Nanobody swaps against a Bacillales helix-turn-helix transcriptional regulator

The target is a helix-turn-helix transcriptional regulator from Bacillales, possibly a single domain of it: MMNEYCDAVIKNSTRHLSPVVKKAVDYIHLHLDHSLSLNEIAAILHVNSSHLSRKFKQDMNMTIIDYINQRRVEEAKLYLQRGNISITEIAFMVGFNDLNYFTRVFKKFTSFTPSQYMKSEQDI

The starting nanobody, numbered sequentially rather than by an antibody scheme: EVQLVESGGGLVQPGGSLRLSCAASGYSVSEMRIGWYRQAPGKGREFVAAIRRDGNTLYADSVKGRFTISRDNSKNTVYLQMNSLRAEDTAVYYCAAYLRRELGIDYWGQGTQVTVSS

Co-folded model of the target and the binder:
């Protein structure tokens, strides 16, 4: 389930979304744990990938890849709060294929490694 | 209601093979994140292998190269092929499913015993 703060930000942004970007967002949400790339999403939507990339960044103020990663990190936080699933499993479950990449992305968006985040949540 | 039923366990000599099955009902395995876990008596649950909706797989280091997880959507079943079995693989094996939309809910089978006698 999406974070209520993230929901509010998305709703404000969707007032200006082009149809292609709205379709891309919907597709990403449905397939978040799949291997996703700009080219694959553009192919599914029957649009040019450069066009999608430009419109997405224009409308969302971030790249498609950063958006996918941000959403995956938000879902990973929910698993980390449970504390019963390893960090390697969590990364896999939310769509990452590389633990080191997951750790780097997680730190980019949260300022903590997944391990640091899990320990701070369980202390609280 | 989602139900998971494991089968295929048994007694096997070291170096032998078994194939475990996890038959699902109430939901399509193609829409599940399914994993295999094992628990030896008096020990905690240990991750073994998982398969995602897109077909990608993950293995615990202790089983890489020996175990293979797979999915057959037509039989609504996930398999764990276990080769080169060792005494340390002795455990009750469970399959478990996580639905993305239900992060706080996980579904578990009742388990199947695997015994590797030395």

All structures and outcomes here are computed predictions, not measurements.

1. The first mutant is R53F in CDR2, where the arginine forms a salt bridge with target D33, hydrogen-bonds to the L30 backbone and rests against H34. Relative to the running best, for now the starting design, the swap is predicted to disfavor complex formation. Phenylalanine lies against target D33 and H34 but makes neither polar link, which probably explains the cost. Binder R52 also loses its bond to the D33 backbone.

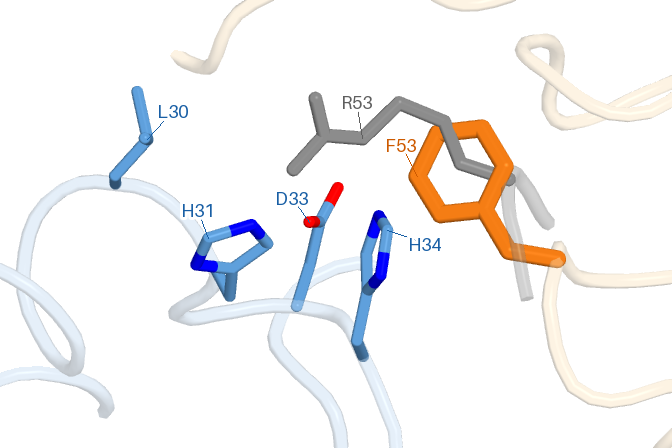
R53F beside target L30, H31, D33 and H34, with the old side chain gray, the new one orange and target residues blue. Throughout, dashed lines are the polar contacts of just the one model drawn; the discussion ignores those that don't recur across predictions.

2. D54E/L103F changes both CDR2 and CDR3. Binder D54 contacts target H34 and the S35 backbone, while binder L103 sits against target E75, L78 and Y79 and bonds to R82 through its own backbone. If tested, this mutant should come out far behind the running best. It cannot be placed reliably on the target, so the contacts offer no explanation, and neither swap can be singled out.

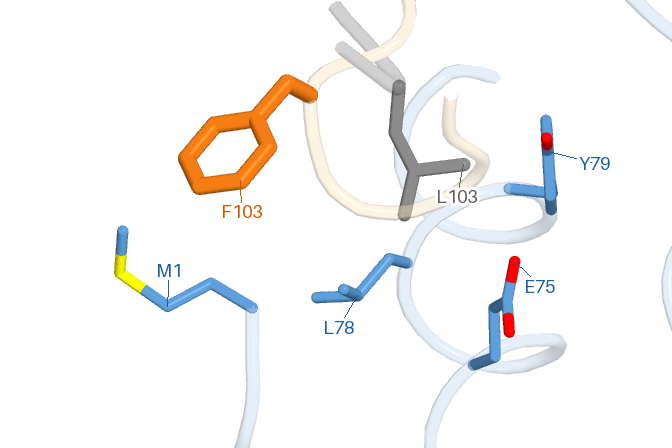
L103F, laid onto the earlier design's pose, near target M1, E75, L78 and Y79.

3. R52M replaces a CDR2 arginine that hydrogen-bonds to target N97 and the backbones of D33, F92 and F96, while lying along F92 and G95. Versus the running best, the mutant is predicted to bind far worse. No dependable binding mode emerges. Methionine is long and flexible, but the site probably needs the hydrogen-bond donors of the guanidinium group.

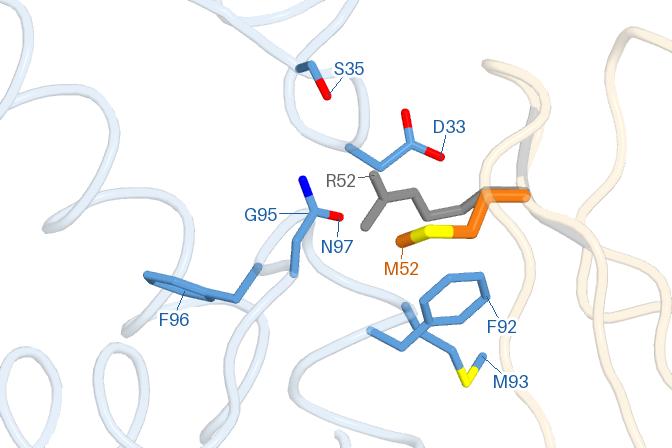
R52M, laid onto the earlier design's pose, with target residues including D33, F92, F96 and N97.

4. R53I puts a branched hydrophobe in place of the arginine that reaches target L30, D33 and H34. In this binder, the swap is expected to impair binding. Only the H34 contact survives, suggesting, as with phenylalanine, that nonpolar contact cannot replace the salt bridge and backbone bond.

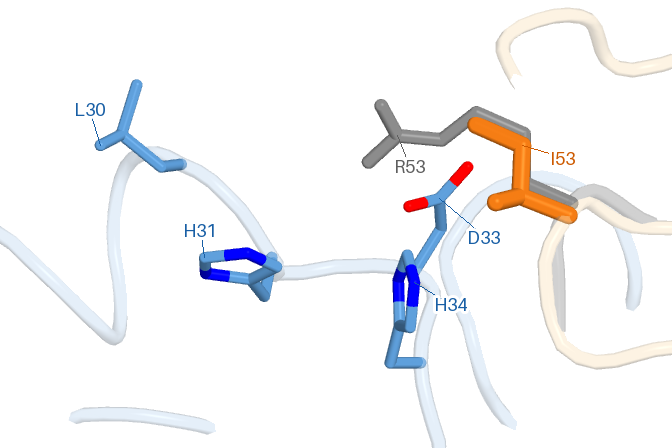
R53I with target L30, H31, D33 and H34.

5. D106S removes the CDR3 carboxylate that pairs with target R82. The change leaves predicted affinity about where it was, and is not kept. Serine finds no lasting partner, and binder L103 slips off target Y79. The salt bridge seems to bring little net benefit, as is common for ion pairs that compete with water.

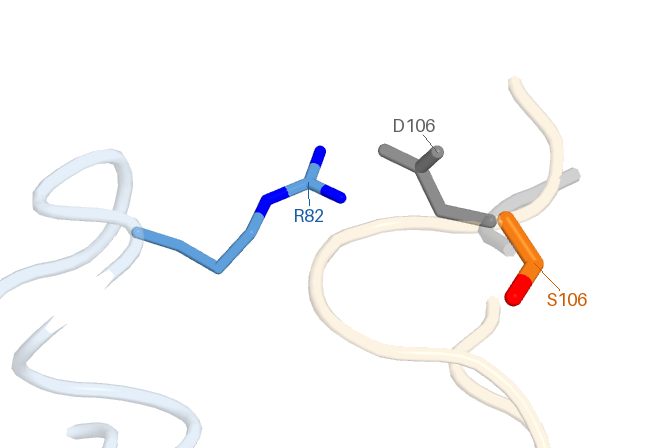
D106S with target R82.

6. R52L returns to the arginine that bonds to target N97 and the nearby backbone. Carrying it, the modelled complex appears far less stable than the running best. The binder has no convincing placement, probably because leucine, like methionine, has no side-chain donors.

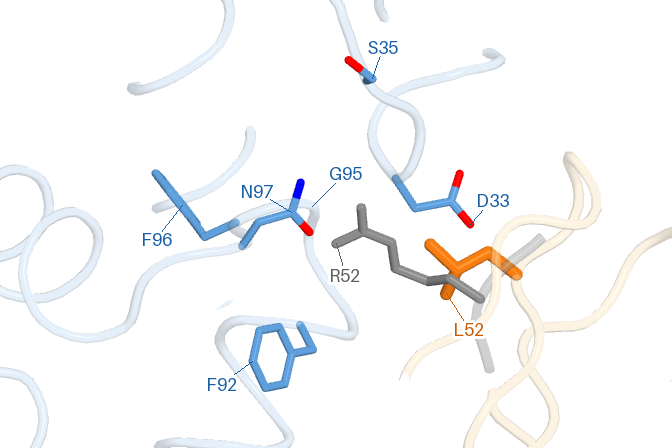
R52L with target D33, S35, F92, G95, F96 and N97.

7. A50Y enlarges a small CDR2 residue that touches target F92. Relative to the running best, it seems to leave predicted complex formation essentially unaffected, so alanine stays. Tyrosine reaches both F92 and M93 on the target, and the backbone bond to target R82 passes from binder L103 to G104. There is apparently room for a ring, but little reward.

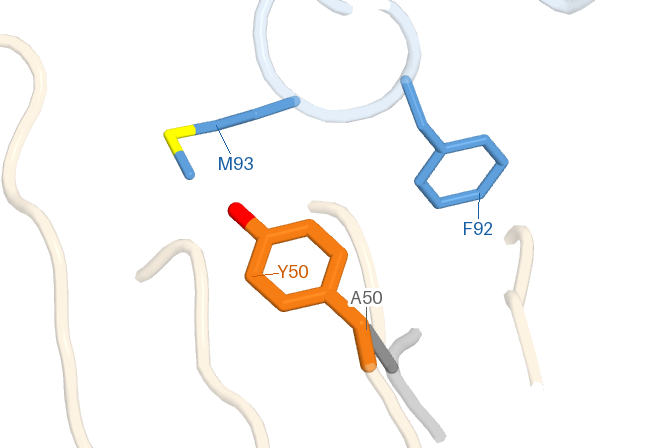
A50Y with target F92 and M93.

8. R33K/G104L pairs swaps in CDR1 and CDR3. Binder R33 forms salt bridges with target D33 and E75, hydrogen-bonds to Y79 and the M93 backbone, and leans on M93; binder G104 only grazes target R82. If tested, the mutant should come out ahead, and it becomes the running best. Lysine keeps the arginine's partners. Binder L104 covers target L78 and Y79 and bonds to R82 through its backbone, while binder L103 lets go of target E75, L78 and Y79. The new leucine may suit that patch better, but neither swap is tested alone.

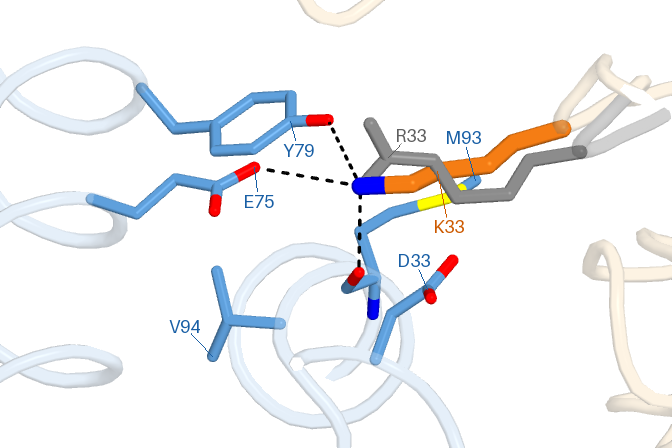
R33K with target D33, E75, Y79, M93 and V94.

9. L58Y alters a CDR2 leucine nestled against target T88, E89 and F92. Versus the running best, the mutant is computed to bind far worse. There is no trustworthy arrangement to inspect, though one plausible reason is that the longer, rigid ring does not fit against this helix.

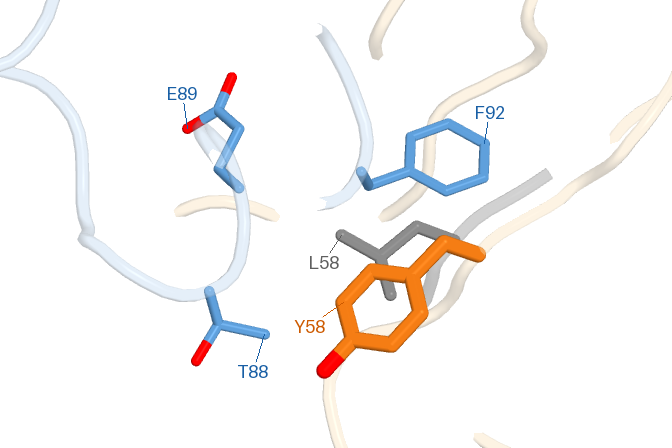
L58Y with target T88, E89 and F92.

10. K33Y exchanges the binder lysine that engages target D33, E75, Y79 and M93 for an aromatic residue. The swap improves predicted binding and joins the running best. Tyrosine gives up the salt bridges, hydrogen-bonds to target E89 and lies against E89, F92 and M93. Binder R52 gains a bond to target S35 and binder R100 meets target D33, while binder L104 trades target Y79 for closer contact with R82 and binder A50 leaves target F92. Covering nonpolar surface while satisfying the hydroxyl probably outweighs the lost charge pairs.

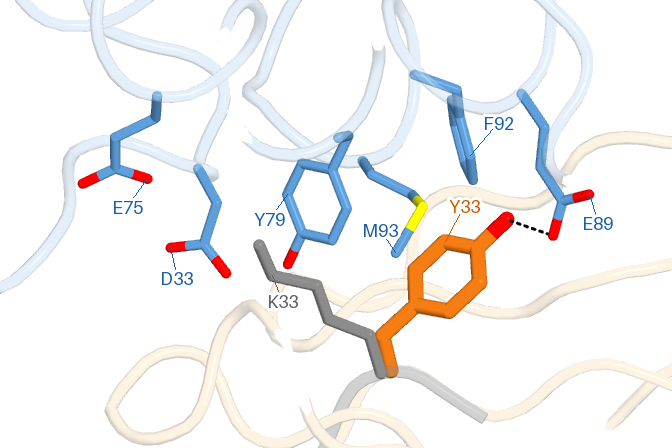
K33Y with target D33, E75, Y79, E89, F92 and M93.

11. S28A takes the hydroxyl off a CDR1 serine that has no persistent contact with the target. The change does not appreciably alter predicted affinity, and serine stays. Alanine makes no lasting contact either, so the position probably lies outside the interface.

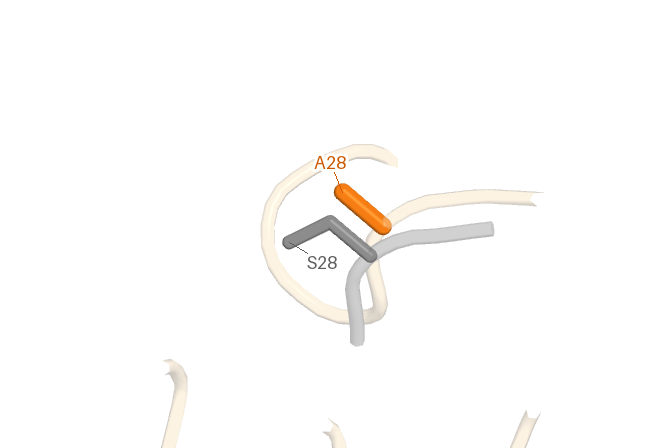
S28A, with no target residue near enough to draw.

12. R52Y replaces the arginine that now bonds to target S35 as well as N97 and the D33, F92 and F96 backbones. With it, the modelled complex appears far less stable than the running best. Tyrosine bonds instead to the target E89 backbone and contacts F92 and M93, while binder R53 and D54 lose their bonds to the target backbone. A hydroxyl apparently cannot reproduce the arginine's network, which may also position the rest of CDR2.

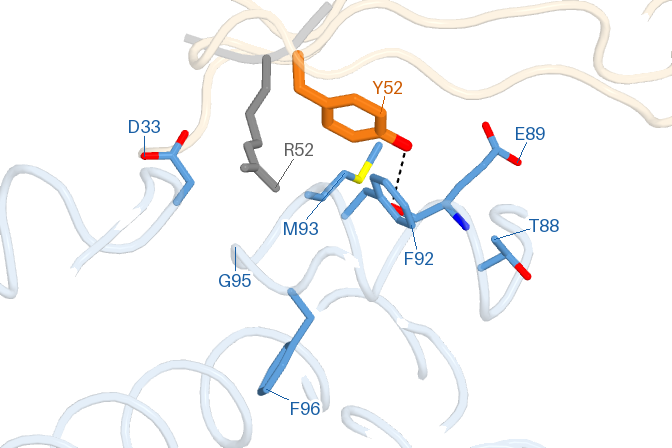
R52Y with target residues including D33, E89, F92 and M93.

13. R53I comes up again in the newer background, where the arginine still meets target L30, D33 and H34. Relative to the running best, it is predicted to disfavor complex formation. Isoleucine again holds only H34, and binder R52 loses its bond to target S35. The preference for arginine's polar contacts seems to persist across backgrounds.

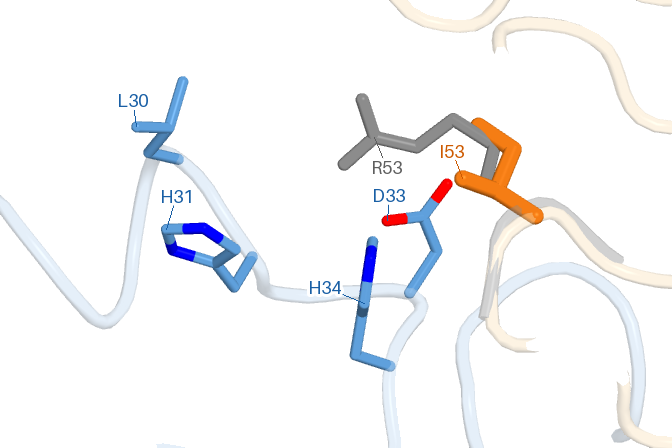
R53I beside target L30, H31, D33 and H34.

14. D106A trims away the CDR3 carboxylate that pairs with target R82. If tested, it should come out ahead of the running best, and it is carried forward. Alanine has no regular target partner. Binder L104 regains target Y79 but loses its backbone bond to R82, and binder R100 loses its bond to the target H29 backbone. The benefit may come from CDR3 settling differently, though the contacts do not clearly explain it. Serine was neutral here before the swaps at 33 and 104, so either side chain or background could account for the difference.

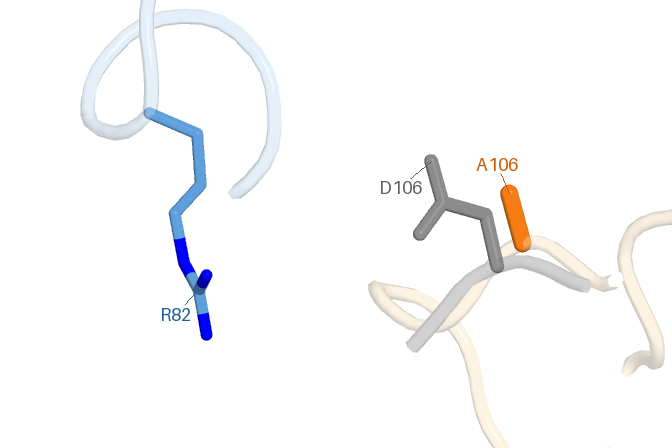
D106A with target R82.

15. T57R puts a long cation at a CDR2 position that just brushes target F92. Versus the running best, the mutant is predicted to bind about equally well, and is not kept. Arginine also only skims F92, suggesting that this side chain matters little to the interface.

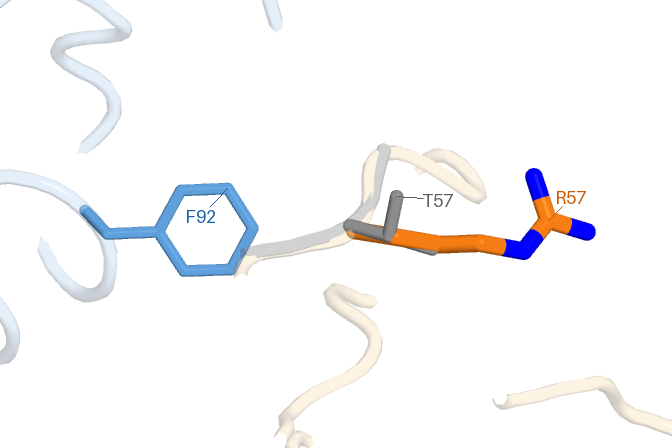
T57R with target F92.

16. Y33R restores the starting residue in place of the tyrosine that contacts target E89, F92 and M93. Introduced into this binder, it is expected to impair binding. Arginine forms a salt bridge with target E89, rather than its original partners D33 and E75, and keeps M93 but not F92. Binder N56 also loses target F92. This supports the idea that covering F92 is worth more here than pairing charges.

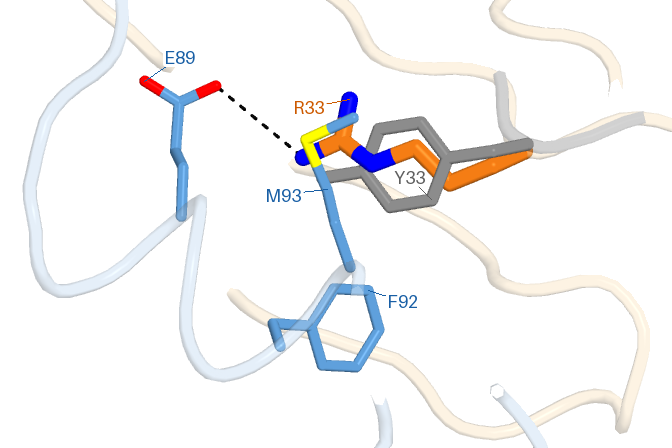
Y33R with target E89, F92 and M93.

17. R52A cuts back to a methyl the arginine that bonds to target S35, N97 and the surrounding backbone. Carrying it, the predicted complex appears far less stable than the running best. Alanine retains only a contact with target F92, and binder R53 loses its bond to the target L30 backbone. Small, aliphatic and aromatic replacements all fare badly, which points to the guanidinium's hydrogen bonds as the likely requirement.

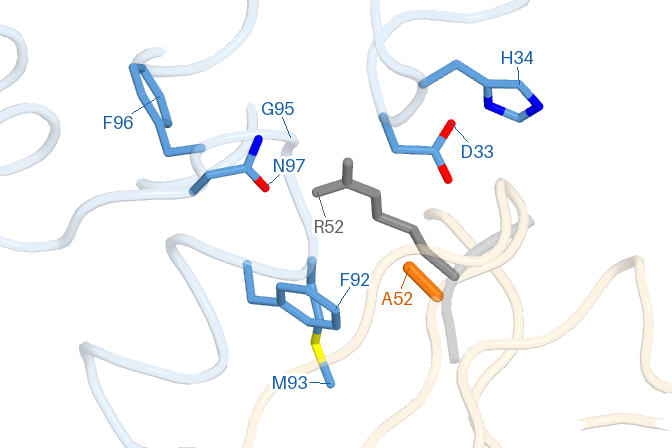
R52A with target residues including D33, F92, G95, F96 and N97.

The best design overall carries R33Y/G104L/D106A. It is predicted to bind far better than the starting nanobody, and its interface is modelled with confidence.

Its sequence: EVQLVESGGGLVQPGGSLRLSCAASGYSVSEMYIGWYRQAPGKGREFVAAIRRDGNTLYADSVKGRFTISRDNSKNTVYLQMNSLRAEDTAVYYCAAYLRRELLIAYWGQGTQVTVSS

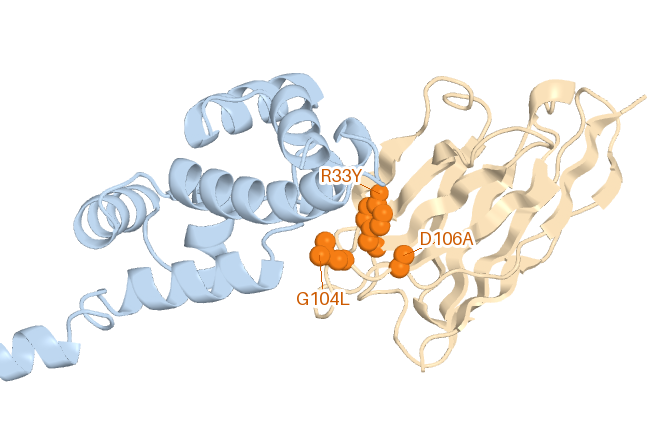
The whole final complex, with the target pale blue, the binder pale orange and the side chains that differ from the start as orange spheres.

The predictions favor a binder anchored by CDR2 arginines: R52 above all, hydrogen-bonding to target S35, N97 and the backbones of D33, F92 and F96, and then R53, engaging target D33 and the L30 backbone. At binder position 33 they prefer tyrosine to lysine or arginine, covering target F92 and M93 and bonding to E89, which binder framework residues Y37 and F47 also contact. Binder position 58 prefers leucine to tyrosine against target T88 and F92.

In CDR3, the favored combination has leucine at 104 against target L78, Y79 and R82, although its own contribution is never isolated, and alanine at 106, where the salt bridge is dispensable. The swaps tried at binder positions 28, 50 and 57 make little predicted difference. The predictions argue against replacing R52, putting a hydrophobe at 53 or tyrosine at 58, and combining D54E with L103F.